A tryptophan on a helix of the thioredoxin-like fold domain-containing protein from Chloroflexota marks the site considered here, with a histidine and an arginine on succeeding turns and a strand alongside. The binder is a nanobody. Every structure and every judgement of binding below comes from prediction rather than measurement.

The target sequence is: MLPLRVYVSATCTVCKYTYELIERLRTIRPDYPVEVIDLDQDSSKRPAFVFGTPTYVVGETVIALGNPELSTLLAWLDHIARVSI

The starting nanobody is: EVQLVESGGGLVQPGGSLRLSCTTSTSISSLNIIGWYRQAPGKQRELVASINSAGITLYADSMKGRFTISRDNARNTVFLEMNNLTTEDTAVYYCNALLFSLGGGLEDYWGQGTQVTVSS

Modelled complex:
């Protein structure tokens, strides 16, 4: 199961809602690996396909730009898991 | 019950283009994910492309660059534009809709399929 990577930054005013969304995801899917990447702490980890924050990524696939609704995020994660097999 | 109707299939020469349409019986804004799959004779059904309610897309690697999925919420329609077709693209193309519930996960709805034949 590829981890969900969530790219954030200090200039991202809505990223406080990003952390709240991730906490809710961890409650509902405690087995899903989630990695939060703060680009102000380590800008060398920024993939070429990430242009802003927050950006939600699985592998090399952007699955959300900005903060999605929780059900939208869960649906897309489940979809990717099904088709990647 | 969500019903899906595909159209736009047919016979086309190699290098040609087709646009498939999938019209839904309910608003596509209420469906979480809509996509196109295909199945060639003797092969497993495979993802071609999908699009979510926010417009985020996923393409199978072999289709990237040649095929484009898009949606028109006002017409309850999702499109697949297929360019530079080859005989290897010959298949039945199926529209699929996924409805998510927190307790039930993803529920699939399938259309009847539309035949695409690429032949000289």

Numbering runs sequentially along each chain, without an antibody scheme. Replacements are always in the binder, and the residues they touch belong to the target. Each variant is made from the incumbent, the best design so far, which initially spreads its three CDR loops over the target helix from Ser71 to Arg82.

The first variant has arginine in place of Ile51, which grazes Trp76, and alanine in place of Phe100, which lies against Ser71, Leu74 and Ala75. It is predicted to bind far more weakly than the incumbent. Arg51 remains peripheral and Ala100 reaches only Ala75, so lost packing may contribute, as may a poorly accommodated arginine.

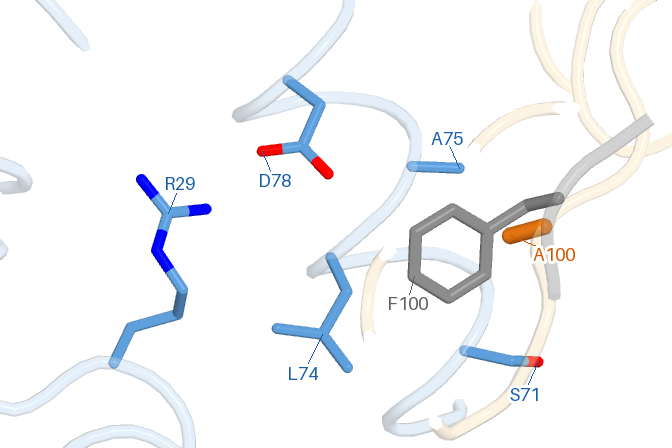
Alanine in place of Phe100 near target Ser71, Leu74 and Ala75, with the old side chain gray, the new orange and target residues blue. Each close-up shows one of several predicted models, with close polar atoms joined by dashes; the discussion ignores those that don't recur across predictions.

Aspartate in place of Asn52, which rests on Trp76, comes with leucine in place of Glu107, which has no lasting contact. The modelled interface is much less stable. No reliable pose emerges, leaving the cause unresolved.

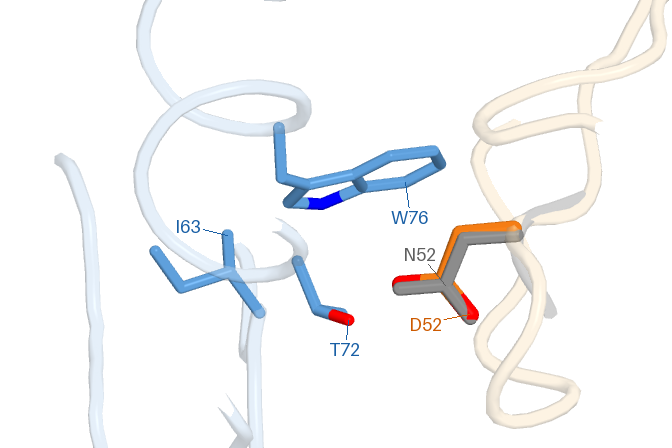
Aspartate in place of Asn52, overlaid on the earlier pose near target Thr72 and Trp76.

CDR3 receives aspartate in place of Leu98, which touches His79, and isoleucine in place of Phe100, which covers Ser71, Leu74 and Ala75. The binder is now expected to engage far less readily. Asp98 pairs with target Arg82, binder Asp108 loses its own salt bridge there, and Ile100 only brushes Ser71. The variant apparently exchanges one ion pair for another while surrendering packing.

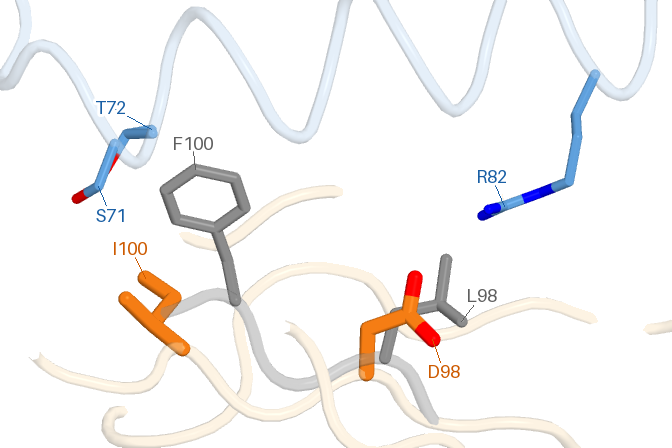
Aspartate and isoleucine in place of Leu98 and Phe100 near target Ser71 and Arg82, with the old binder overlaid on the new pose.

Methionine in place of Asn52, beside Trp76, and tryptophan in place of Phe100, over Ser71, Leu74 and Ala75, give a looser predicted binder. Both retain those contacts, and Trp100 adds Ile28 and a hydrogen bond to Asp78. The contacts do not explain the decline.

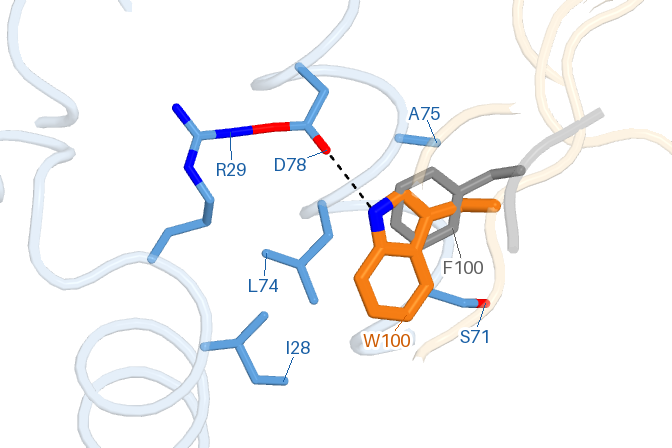
Tryptophan in place of Phe100 near target Ile28, Leu74 and Asp78.

Tryptophan in place of Ile56, which touches Ile63 and Trp76, accompanies histidine in place of Leu106, which spans Ala75, Asp78, His79 and Arg82. Computed affinity climbs, and the variant becomes the incumbent. Trp56 adds Pro68, Thr72, Leu73 and a hydrogen bond to the Ile63 backbone, while His106 keeps only Arg82, now hydrogen-bonded. The broad indole plausibly outweighs packing lost elsewhere, although neither replacement is tested alone.

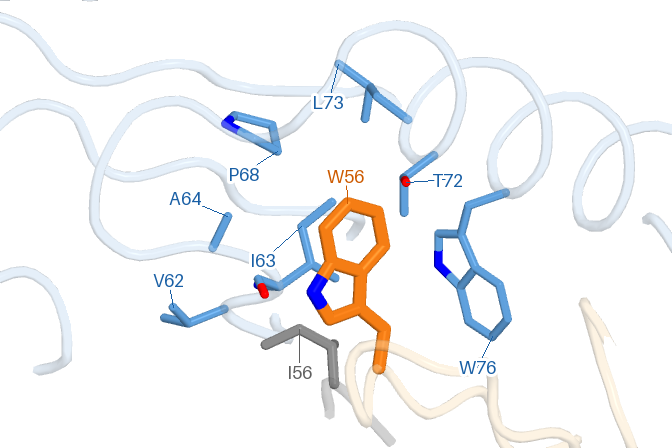
Tryptophan in place of Ile56 near target Ile63, Pro68 and Trp76.

If aspartate is introduced in place of Asn32, now without a steady partner, and leucine in place of His106, which bonds to Arg82, the predicted verdict is improvement. Both are carried forward. Asp32 makes no persistent contact, but Leu106 again spans the helix and binder Asp108 recovers its salt bridge to Arg82, which may account for the gain.

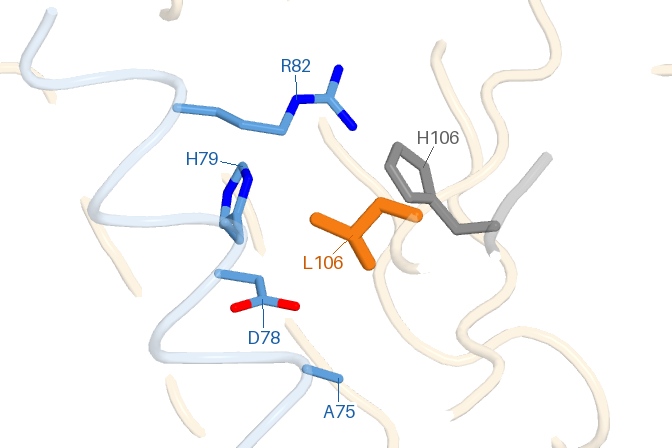
Leucine in place of His106 near target Ala75, Asp78, His79 and Arg82, with the old binder overlaid on the new pose.

Tyrosine is put in place of both Ile51, at the fringe of Trp76, and Leu98, against His79. Modelled binding is much weaker than the incumbent's. The complex cannot be placed with confidence, so crowding by the rings is only a conjecture.

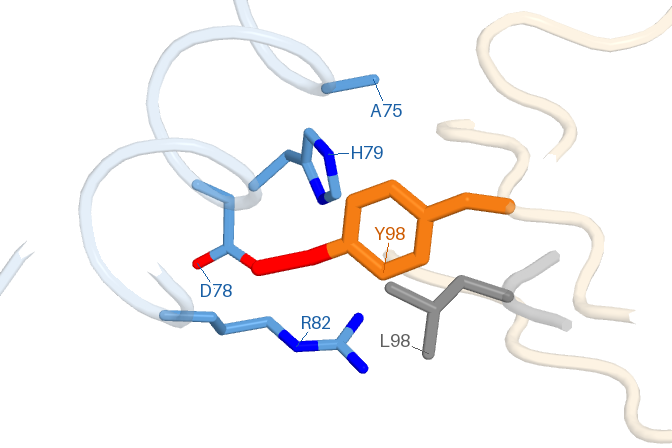
Tyrosine in place of Leu98 near target His79 and Arg82.

Arginine in place of Ser50, which hydrogen-bonds to His79, joins tyrosine in place of Leu98, another neighbour of that histidine. The predicted interface is far less stable. Its geometry is uncertain, but the space around target His79 may not admit both larger side chains.

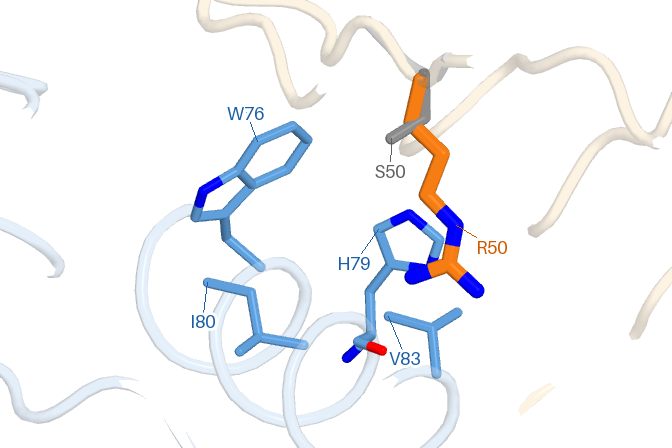
Arginine in place of Ser50, overlaid on the earlier pose near target Trp76 and His79.

Phenylalanine in place of Trp56, which bonds to the Ile63 backbone amid extensive packing, is paired with proline in place of Asp108, the partner of Arg82. The nanobody is expected to bind much less readily. Phe56 lies along the target strand from Val62 to Leu65, and Pro108 has no stable contact. Losing both polar interactions probably matters, and proline may also distort CDR3.

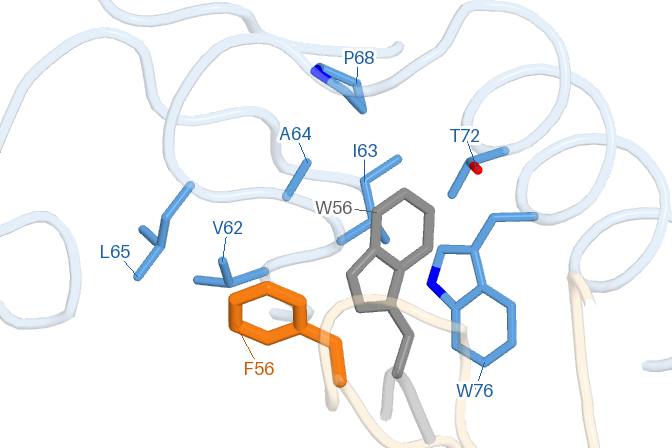
Phenylalanine in place of Trp56 near target Val62, Ile63 and Leu65.

Phenylalanine in place of Leu98, against His79, and aspartate in place of Phe100, against Ser71, Leu74 and Ala75, yield a binder predicted to be about as tight as the incumbent, which stays. Phe98 meets Arg82 and Asp100 disengages. The new ring may compensate, but evidently an aromatic residue at position 100 is not indispensable.

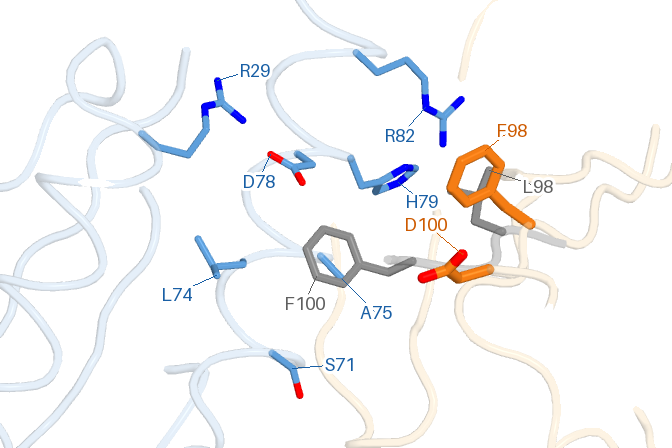
Phenylalanine and aspartate in place of Leu98 and Phe100 near target Ala75, His79 and Arg82.

Where aspartate stands in place of Asn52, on Trp76, and tyrosine in place of Phe100, on Ser71, Leu74 and Ala75, predicted affinity rises, giving a new incumbent. Tyr100 preserves the packing, while Asp52 touches Thr72 and hydrogen-bonds to Trp76. Binder Asp32 gains bonds to Ser71 and the Thr72 backbone, although Trp56 loses its bond to Ile63. This polar network may explain the gain, and the earlier setback with Asp52 seems to reflect its accompanying replacement or background.

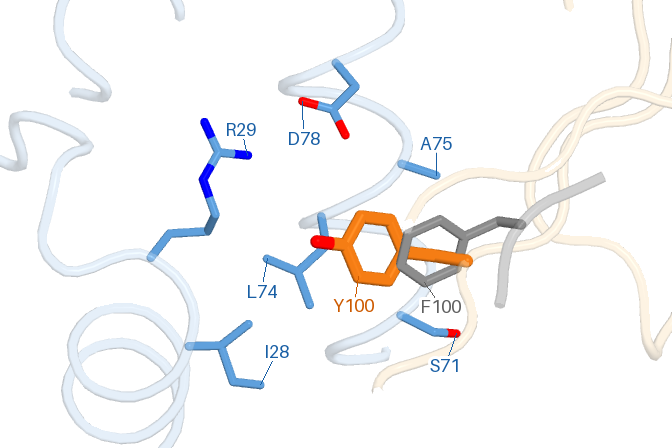
Tyrosine in place of Phe100 near target Ser71, Leu74 and Ala75.

Threonine in place of Ile33, which sits against Ala75, Trp76 and His79, is combined with asparagine in place of Asp108, which pairs with Arg82. The computed verdict is severe impairment. No dependable pose results, perhaps because a hydrophobic contact and a charge are removed together.

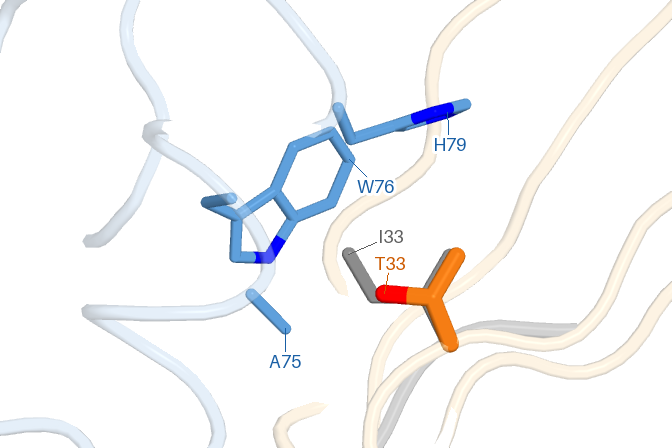
Threonine in place of Ile33, overlaid on the earlier pose near target Ala75, Trp76 and His79.

Another variant has threonine in place of Asp32, which bonds to Ser71 and Thr72, and glycine in place of Leu106, which covers Ala75, Asp78 and Arg82. Predicted binding is far weaker. Thr32 touches Thr72 and Ala75 without hydrogen bonds, and Gly106 loses hold of the helix; either loss could be responsible.

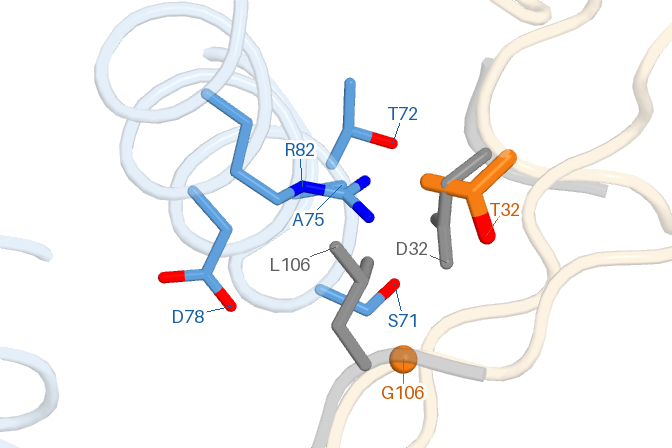
Threonine and glycine in place of Asp32 and Leu106 near target Ser71, Thr72 and Arg82.

With phenylalanine in place of Leu106, over Ala75, Asp78 and Arg82, and glutamate in place of Asp108, bridged to Arg82, the modelled interface is less stable. The salt bridge survives, but Phe106 trades Arg82 for Leu74, and binder Trp56 leaves Trp76. The larger side chains may shift the whole nanobody.

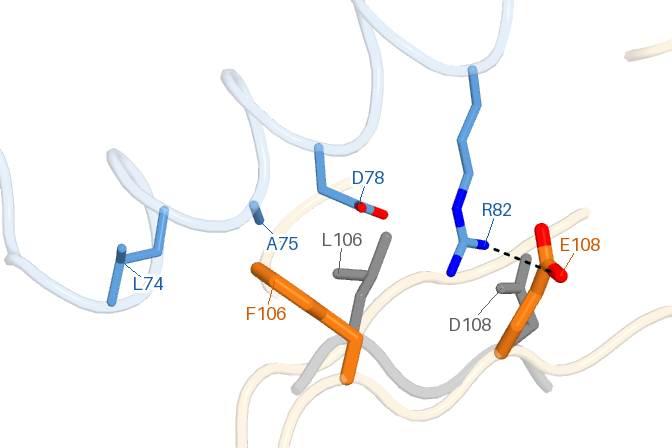
Phenylalanine and glutamate in place of Leu106 and Asp108 near target Leu74, Asp78 and Arg82.

Threonine in place of Ser50, bonded to His79, accompanies valine in place of Tyr100, which rests on Ser71, Leu74 and Ala75. The binder is predicted to engage far less readily. Without a trustworthy pose, crowding by the added methyl group and reduced packing by valine both remain possibilities.

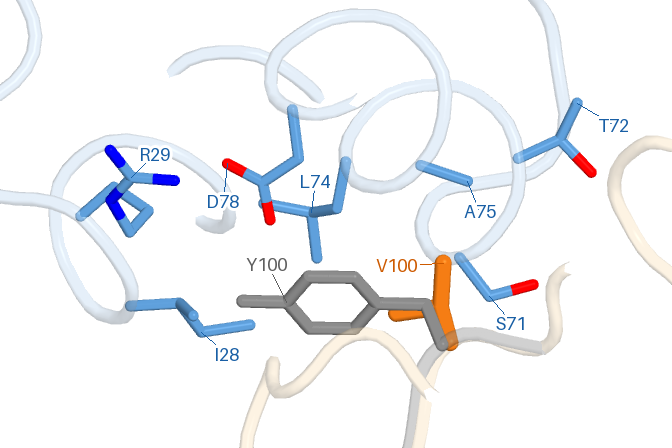
Valine in place of Tyr100, overlaid on the earlier pose near target Ser71, Leu74 and Ala75.

CDR2 receives arginine in place of Ser53, which bonds to Thr72, and isoleucine in place of Trp56, which now bonds to the Val62 backbone and touches Ile63, Leu65 and Trp76. The result is a tighter predicted binder and becomes the incumbent. Arg53 keeps the Thr72 bond, while Ile56 contacts Ile63, Ala64, Leu65 and Trp76. Isoleucine may suit this hydrophobic patch now that the indole's original contacts have changed, though arginine could also contribute.

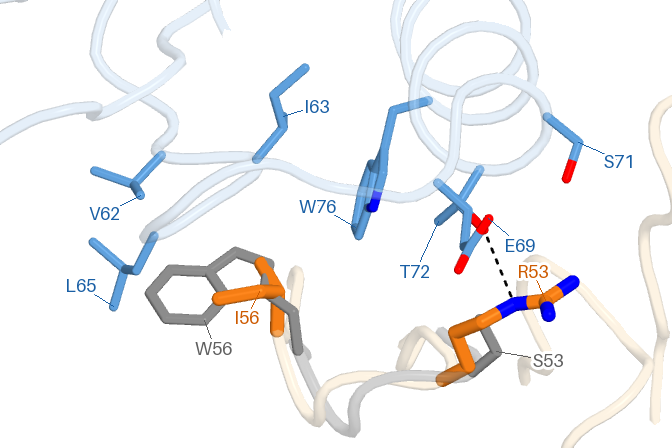
Arginine and isoleucine in place of Ser53 and Trp56 near target Ile63, Glu69, Thr72 and Trp76.

Where tyrosine is in place of Asp32, bonded to Ser71 and Thr72, and threonine in place of Ser50, bonded to His79, computed affinity falls steeply. No convincing arrangement is found, possibly because bulkier residues disrupt these close polar contacts.

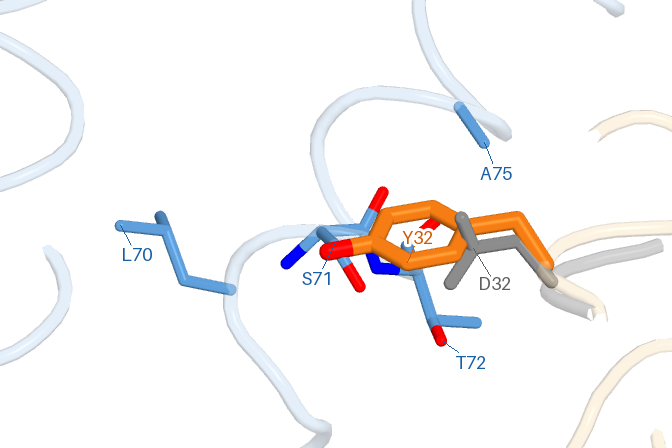
Tyrosine in place of Asp32, overlaid on the earlier pose near target Ser71 and Thr72.

The best design overall is: EVQLVESGGGLVQPGGSLRLSCTTSTSISSLDIIGWYRQAPGKQRELVASIDRAGITLYADSMKGRFTISRDNARNTVFLEMNNLTTEDTAVYYCNALLYSLGGGLEDYWGQGTQVTVSS

It differs from the start by Asp32, Asp52, Arg53 and Tyr100, and is predicted to bind far better, through a confidently modelled interface.

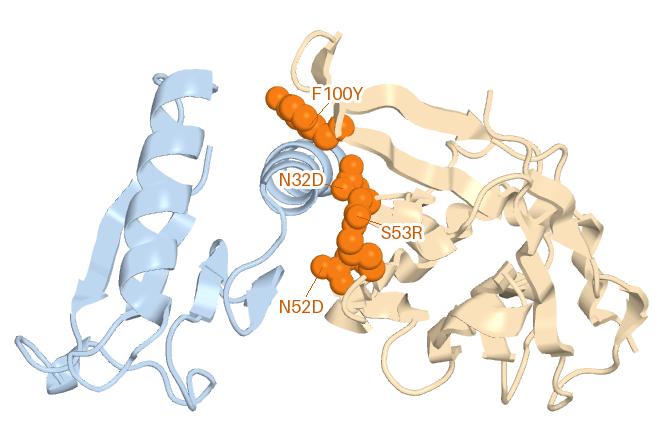
The final complex, with the target pale blue, the binder pale orange and side chains that differ from the start as orange spheres.

The predictions favor a binder that covers the helix with hydrophobic side chains and surrounds them with well-placed polar groups. Binder Ile33, Ile56, Leu58 and Leu98 gather around target Trp76 and His79, with Ile56 also reaching the strand. Tyr100 lays a ring over target Leu74 and Ala75, Leu106 extends towards Arg82, and framework Leu47 meets Val83. The preferred polar pairs, binder first, are Asp32 with Ser71 and Thr72, Ser50 with His79, Asp52 with Trp76, Arg53 with Thr72, and Asp108 with Arg82.

The same predictions discourage enlarging binder Ser50 or Ile51, making Ile33 polar, stripping the side chain from Leu106, or removing the acids at positions 32 and 108, although each warning rests on paired replacements. Additional contact alone does not ensure a predicted gain, and the best residue at a position can depend on its neighbours.